The target was the small subunit of a viral terminase, part of the machinery that packages DNA into a capsid. Its binding site was a long, mostly helical surface, with hydrophobic side chains down the middle and charged ones along the edges.

Target sequence: MTDDTKDMALDSIAIAHSHLCDIYDDLPGMLESAKLAIAAYDRSGRYKDSVAREGLIVVKTALEHLAKHLIAADEPIGTVTEMERPSVTDKQPRLSQRKIEKVKR

The starting binder laid two helices along this surface, linked by an aspartate-rich stretch.

Starting binder sequence: SDLLEKIKDILKKVKAIAKSLLAILARMKRKMKDDDDDDDDDDDDEELVDEIIKALKEFIKFVDSLIDKVDELEDKLDD

Modelled complex:
Amino acid sequence: MTDDTKDMALDSIAIAHSHLCDIYDDLPGMLESAKLAIAAYDRSGRYKDSVAREGLIVVKTALEHLAKHLIAADEPIGTVTEMERPSVTDKQPRLSQRKIEKVKR
Amino acid sequence: SDLLEKIKDILKKVKAIAKSLLAILARMKRKMKDDDDDDDDDDDDEELVDEIIKALKEFIKFVDSLIDKVDELEDKLDD
Repeated sequence: MTDDTKDMALDSIAIAHSHLCDIYDDLPGMLESAKLAIAAYDRSGRYKDSVAREGLIVVKTALEHLAKHLIAADEPIGTVTEMERPSVTDKQPRLSQRKIEKVKR
Repeated sequence: SDLLEKIKDILKKVKAIAKSLLAILARMKRKMKDDDDDDDDDDDDEELVDEIIKALKEFIKFVDSLIDKVDELEDKLDD
């Protein structure tokens, strides 16, 4: 494994780490929004249309955002995992890449 | 490999917080059912909570999958 390959793997892992830090930073806010929603519901018993529902919508929107970060973290980990699979002996038949190499400047 | 340990630690913390959120949502859903004498008006709120619970369960499964991938990657790098 070359030093350049190690640098690329570290860069990919760092990207995953950044996305996971973003998730970790946002999760407490989601938890608070859920707590506020249940507290609003407890307060009114019929407060299902305004404060509690807005809190739930904030939680749903945040969860969709966090899912995008989780997907973004998964991709570089998968890339590094492919770098660490030397037992696959099948050739990589990328004939289209050979056309690119022929024209490359 | 120190960065992989940090990633795994964050994933475990993310999972723990996500489970706490799931418990809060499950509690809220139980209160909605207890309050429901006229269920047609409350279905939209219960459906929203159910959607979030379902998505959160899938999120937790995805987090578990990533923990497994990081464990596998750490084992390969240690060799």

All structures and binding effects here were model predictions, and experiments might show otherwise.

## Trial 1: positions 14 and 42

With V to I at position 14 and D to L at position 42, predicted affinity rose above that of the starting binder. In the first helix, I14 kept valine's contacts with target I23, Y24 and L27 and also reached L20, while binder I10 gained target C21 and Y24. Position 42 gave up its salt bridge to target K48, although binder D41 now packed there. The extra carbon at 14 plausibly filled the hydrophobic patch better, but the two effects could not be separated. This became the working design.

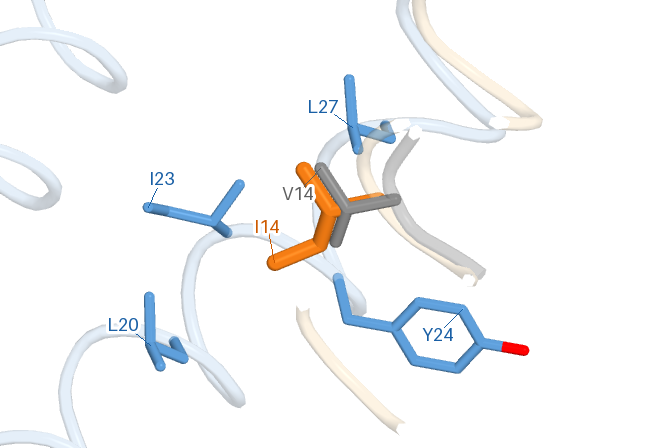
V to I at binder position 14, with the old side chain gray, the new one orange, and target L20, I23, Y24 and L27 blue. Here and below, any dashes link polar atoms that lie close in one sampled model; the description keeps to bonds found in a majority of the models.

## Trial 2: positions 14 and 51

In this model, I to Q at position 14 with E to K at position 51 left the binder far worse at binding. No reliable bound structure emerged. Glutamine would bring a polar amide into a hydrophobic patch, and lysine would face target K60, previously the glutamate's salt-bridge partner. Either could have been responsible, and neither was kept.

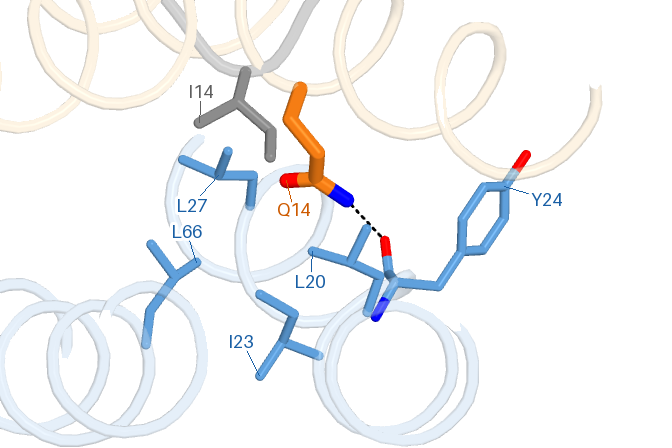
I to Q at binder position 14, with target L20, I23, Y24, L27 and L66.

## Trial 3: positions 21 and 24

After L to I at position 21 and I to L at position 24, predicted binding improved. I21 touched target M30 as well as L31, while L24 shifted from target L31 and A34 toward I38, retaining K35. Binder D44 also gained a backbone hydrogen bond with target R53. These swaps moved a branch point without changing size, so shape probably mattered. Both entered the working design.

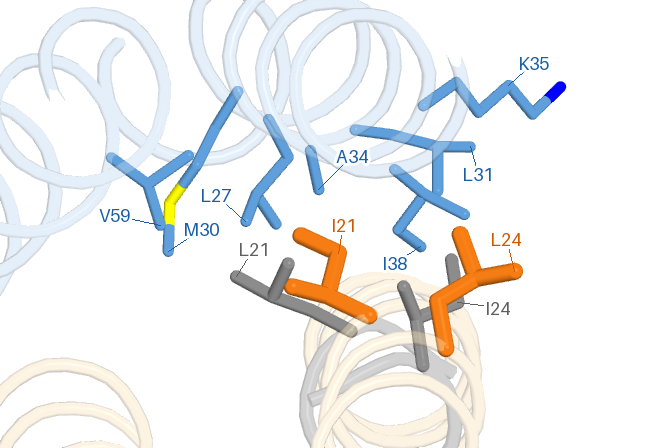
L to I at binder position 21 and I to L at 24, with target M30, L31, A34, K35 and I38.

## Trial 4: positions 3 and 51

The variant with L to S at position 3 and E to W at position 51 was expected to roughly match the working design's affinity. Serine only grazed target I13, where leucine had covered I13, A14 and H17. Tryptophan lost the salt bridge but lay against target K60 and E64. Either both original interactions were dispensable or the new packing compensated. The pair was not retained.

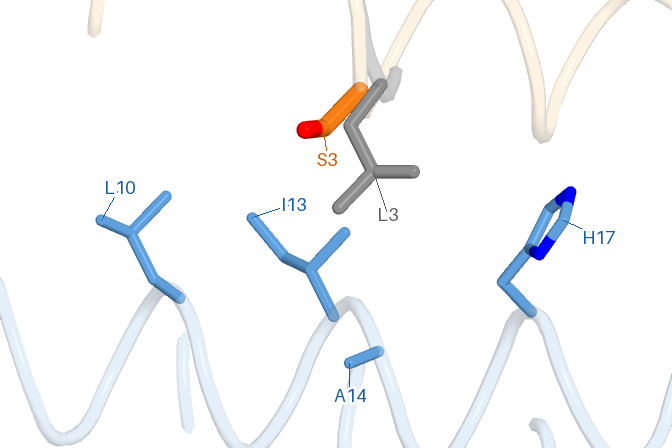
L to S at binder position 3, with target L10, I13, A14 and H17.

## Trial 5: positions 3 and 21

Combining L to R at position 3 with I to L at position 21 was predicted to put the binder far behind the working design. R3 held only target I13, while L21 still touched target M30 and L31. Farther away, binder L48 lost target R53 and binder V49 lost target L56. Since serine at 3 and leucine at 21 had both been accommodated before, arginine's bulk and charge were a reasonable but unproven suspect. Both substitutions were dropped.

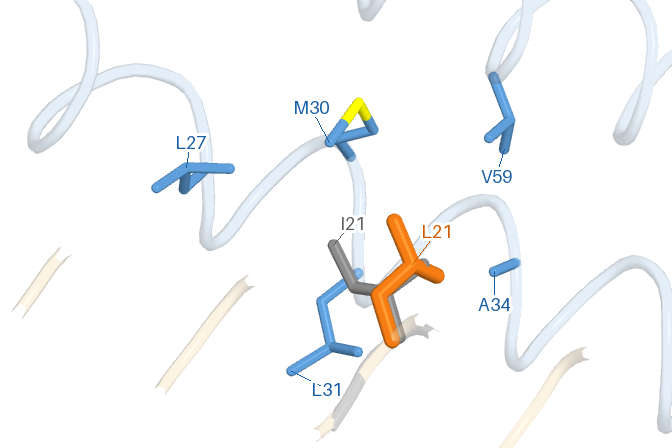
I to L at binder position 21, with target L27, M30, L31, A34 and V59.

## Trial 6: positions 21 and 42

Per the model, I to R at position 21 with L to A at position 42 sharply lowered affinity. The binder could not be placed with confidence. L42 had only brushed target Y41 and R46, so forcing a charge against target M30 and L31 at position 21 seemed the likelier cause. The working design stood.

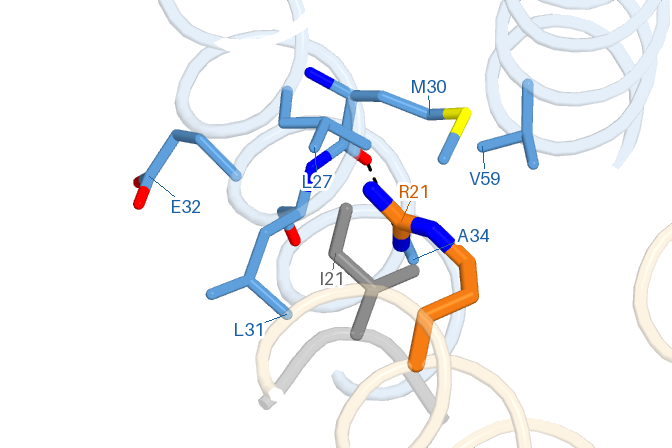
I to R at binder position 21, with target L27, M30, L31, E32 and A34.

## Trial 7: positions 7 and 73

With I to T at position 7 and L to I at position 73, computed affinity climbed above that of the working design. T7 kept target I13 but lost H17 and L20. Late in the second helix, I73 added target T81 to the existing V80 contact, and binder L42 settled against target Y41. Isoleucine may have fitted better, but with position 7 shedding contacts, the structure did not fully explain the gain. Both were carried forward.

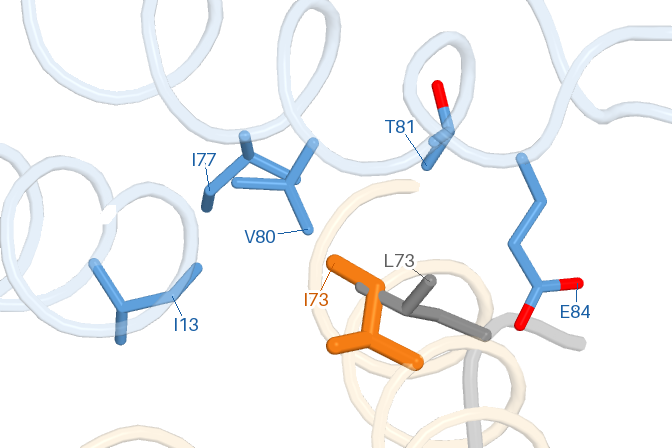
L to I at binder position 73, with target I77, V80, T81 and E84.

## Trial 8: positions 18 and 77

In the model, A to T at position 18 with L to F at position 77 left binding about the same. T18 just reached target L27. F77 packed against target M1, K6, A9 and L10, where leucine had made only glancing contact. Covering this end of the site apparently added little, and neither substitution was kept.

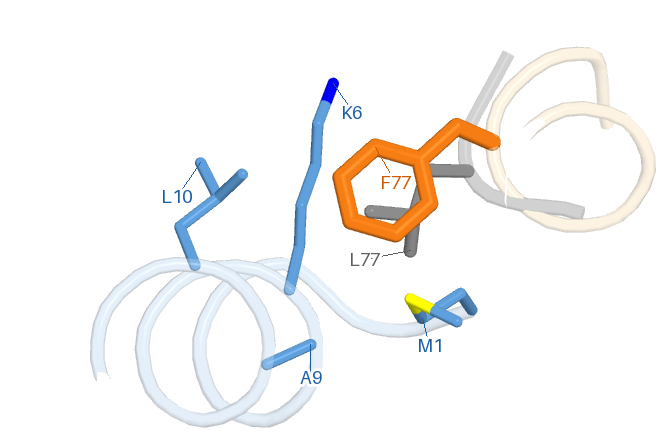
L to F at binder position 77, with target M1, K6, A9 and L10.

## Trial 9: positions 25 and 41

After L to Y at position 25 and D to Q at position 41, predicted binding deteriorated. Tyrosine pressed against target A34, L56 and V59, where leucine had barely reached the first two. Q41 left target K48 and only skimmed R53. The ring may have crowded a hydrophobic space, or the lost negative charge near K48 may have mattered. The pair was discarded.

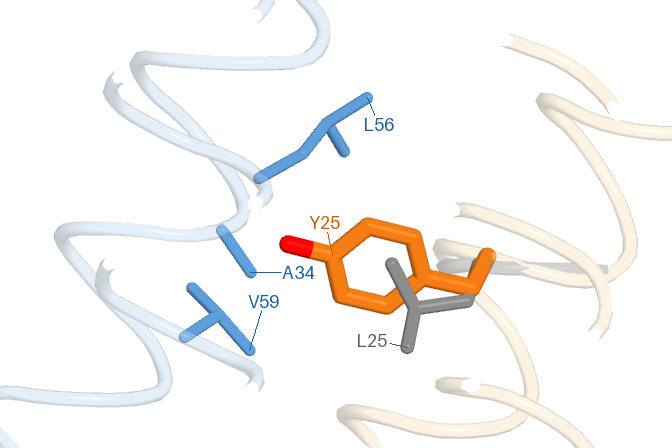
L to Y at binder position 25, with target A34, L56 and V59.

## Trial 10: positions 10 and 18

The variant with I to K at position 10 and A to T at position 18 was expected to hold about the same affinity. K10 lost target C21 but kept L20 and Y24, presumably through its aliphatic stem, with the charge free to face solvent. T18 again grazed target L27. The working design was unchanged.

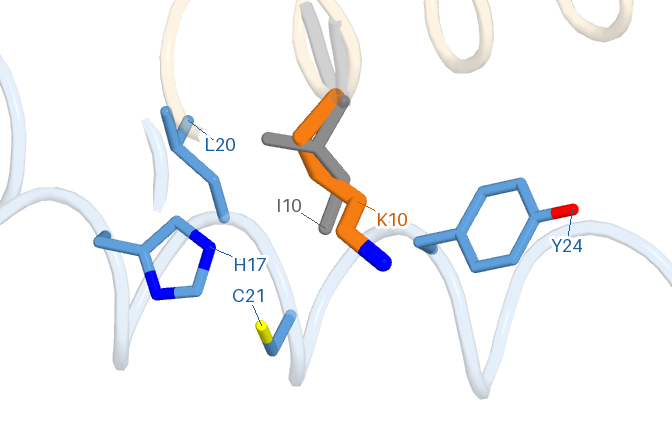
I to K at binder position 10, with target H17, L20, C21 and Y24.

## Trial 11: positions 42 and 59

Pairing L to R at position 42 with F to W at position 59 was predicted to leave the binder behind the working design. R42 traded target Y41 for packing and a backbone hydrogen bond with Y47. W59 kept target L63, L66, A67 and L70 and added I23. The contacts did not explain the decline, although the indole may have been too large, or arginine unwelcome near target R46 and K48. Neither was adopted.

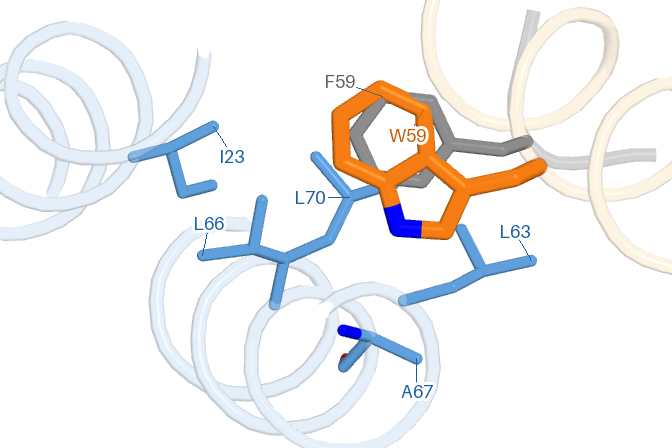
F to W at binder position 59, with target I23, L63, L66, A67 and L70.

## Trial 12: positions 64 and 72

Per the model, D to N at position 64 with E to K at position 72 scarcely altered affinity. Neither position had a steady target contact before or after, which probably explained the tolerance of charge changes. The working design remained in place.

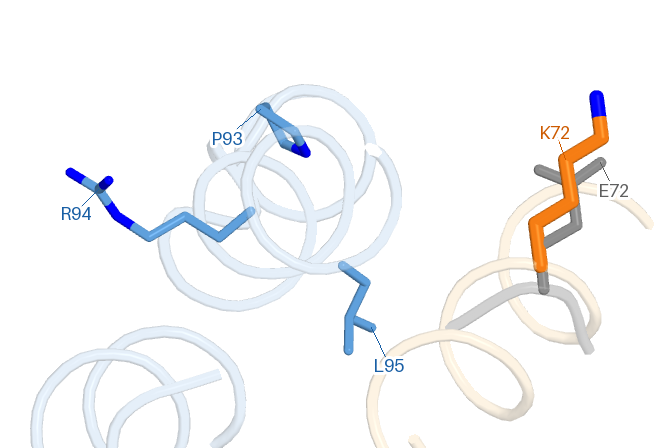
E to K at binder position 72, with target P93, R94 and L95.

## Trial 13: positions 10 and 55

With I to K at position 10 and A to G at position 55, predicted affinity stayed roughly level. K10 again rested on target L20 and Y24, reinforcing the impression that this position could accommodate a charge. Glycine, like alanine, only brushed target L63. Neither was carried forward.

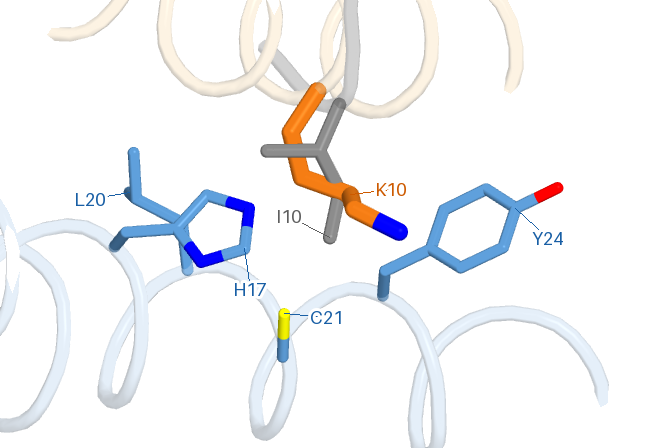
I to K at binder position 10, with target H17, L20, C21 and Y24.

## Trial 14: positions 1 and 48

In this model, S to P at position 1 with L to M at position 48 made binding much weaker. Proline lost a faint contact with target L10. M48 kept target L56 but moved from R53 to I57, while binder L24 lost target K35 and binder E51 no longer packed against target K60. The longer methionine may have unsettled both helices, although proline's part was not isolated. Both were dropped.

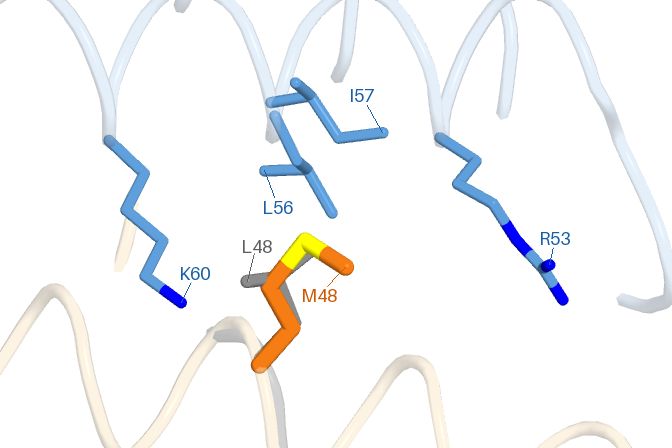
L to M at binder position 48, with target R53, L56, I57 and K60.

## Trial 15: positions 28 and 77

After M to L at position 28 and L to M at position 77, computed binding remained comparable. L28 preserved methionine's contacts with target I38, Y41 and L56, suggesting that either hydrophobic shape fitted. M77 reached target M1 and L10 without evident benefit. The pair was not kept.

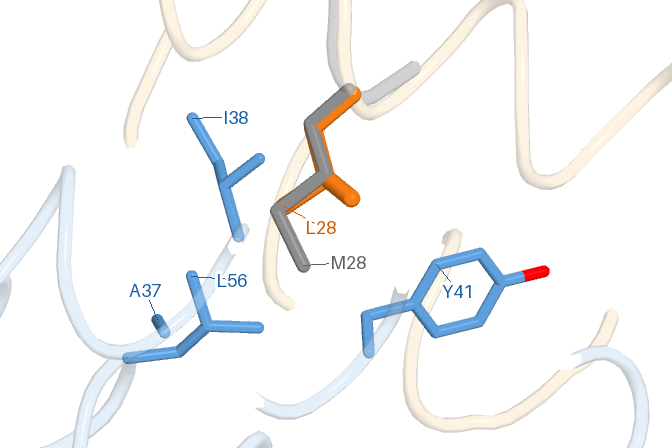
M to L at binder position 28, with target A37, I38, Y41 and L56.

## Trial 16: positions 37 and 62

The variant with D to N at position 37 and F to T at position 62 was expected to retain similar affinity. Loop position 37 had no steady target contact either way. T62 kept target L70 but lost I71 and D74, while binder F59 gained target I23. The ring at 62 seemed dispensable, and the working design was left as it was.

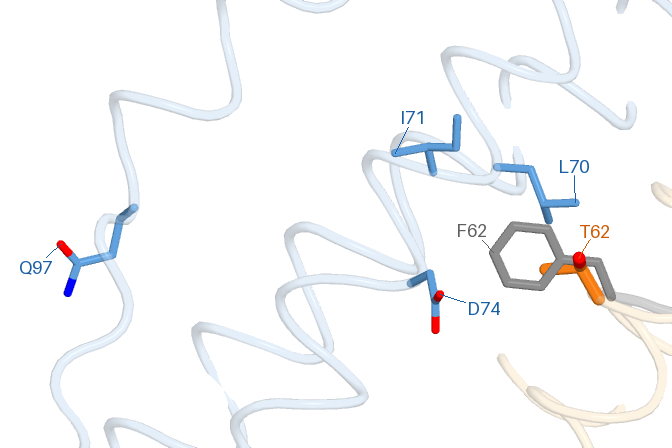
F to T at binder position 62, with target L70, I71, D74 and Q97.

## What the target wanted

The best design came from trial 7 and was predicted to bind far better than the starting binder, with a confidently modelled interface. It carried T7, I14, I21, L24, L42 and I73.

Final binder sequence: SDLLEKTKDILKKIKAIAKSILALLARMKRKMKDDDDDDDDLDDDEELVDEIIKALKEFIKFVDSLIDKVDEIEDKLDD

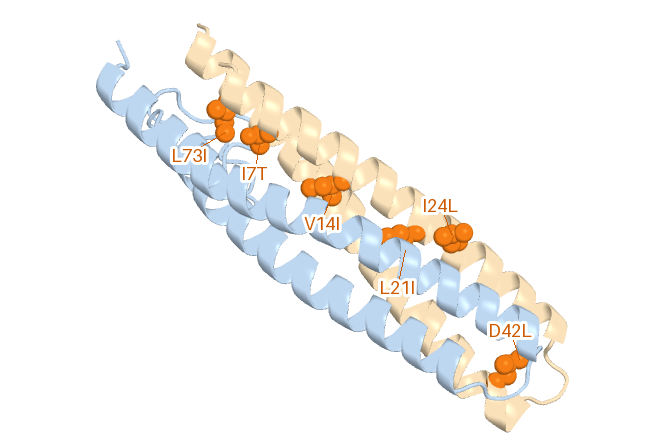
The final complex, with the target pale blue, the binder pale orange, and side chains that differ from the start as orange spheres.

The predictions favored medium-sized aliphatic side chains along the binder's first helix: I14 against target L20, I23, Y24 and L27, I21 against target M30 and L31, L24 against target K35 and I38, and methionine or leucine at 28 against target I38, Y41 and L56. In the second helix they favored L48 on target R53 and L56, F59 on target L63, L66, A67 and L70, and I73 on target V80 and T81. Binder K31, D45, E51 and K69 formed flanking salt bridges with target D42, R53, K60 and D74, respectively, although their individual value was not established.

Binder positions 10, 18, 37, 55, 62, 64, 72 and 77 appeared tolerant, and extra contacts alone did not reliably improve predicted binding. The predictions argued against glutamine at 14, arginine at 3 or 21, methionine at 48, and larger aromatics at 25 or 59. Because substitutions always came in pairs, each of these preferences remained an inference.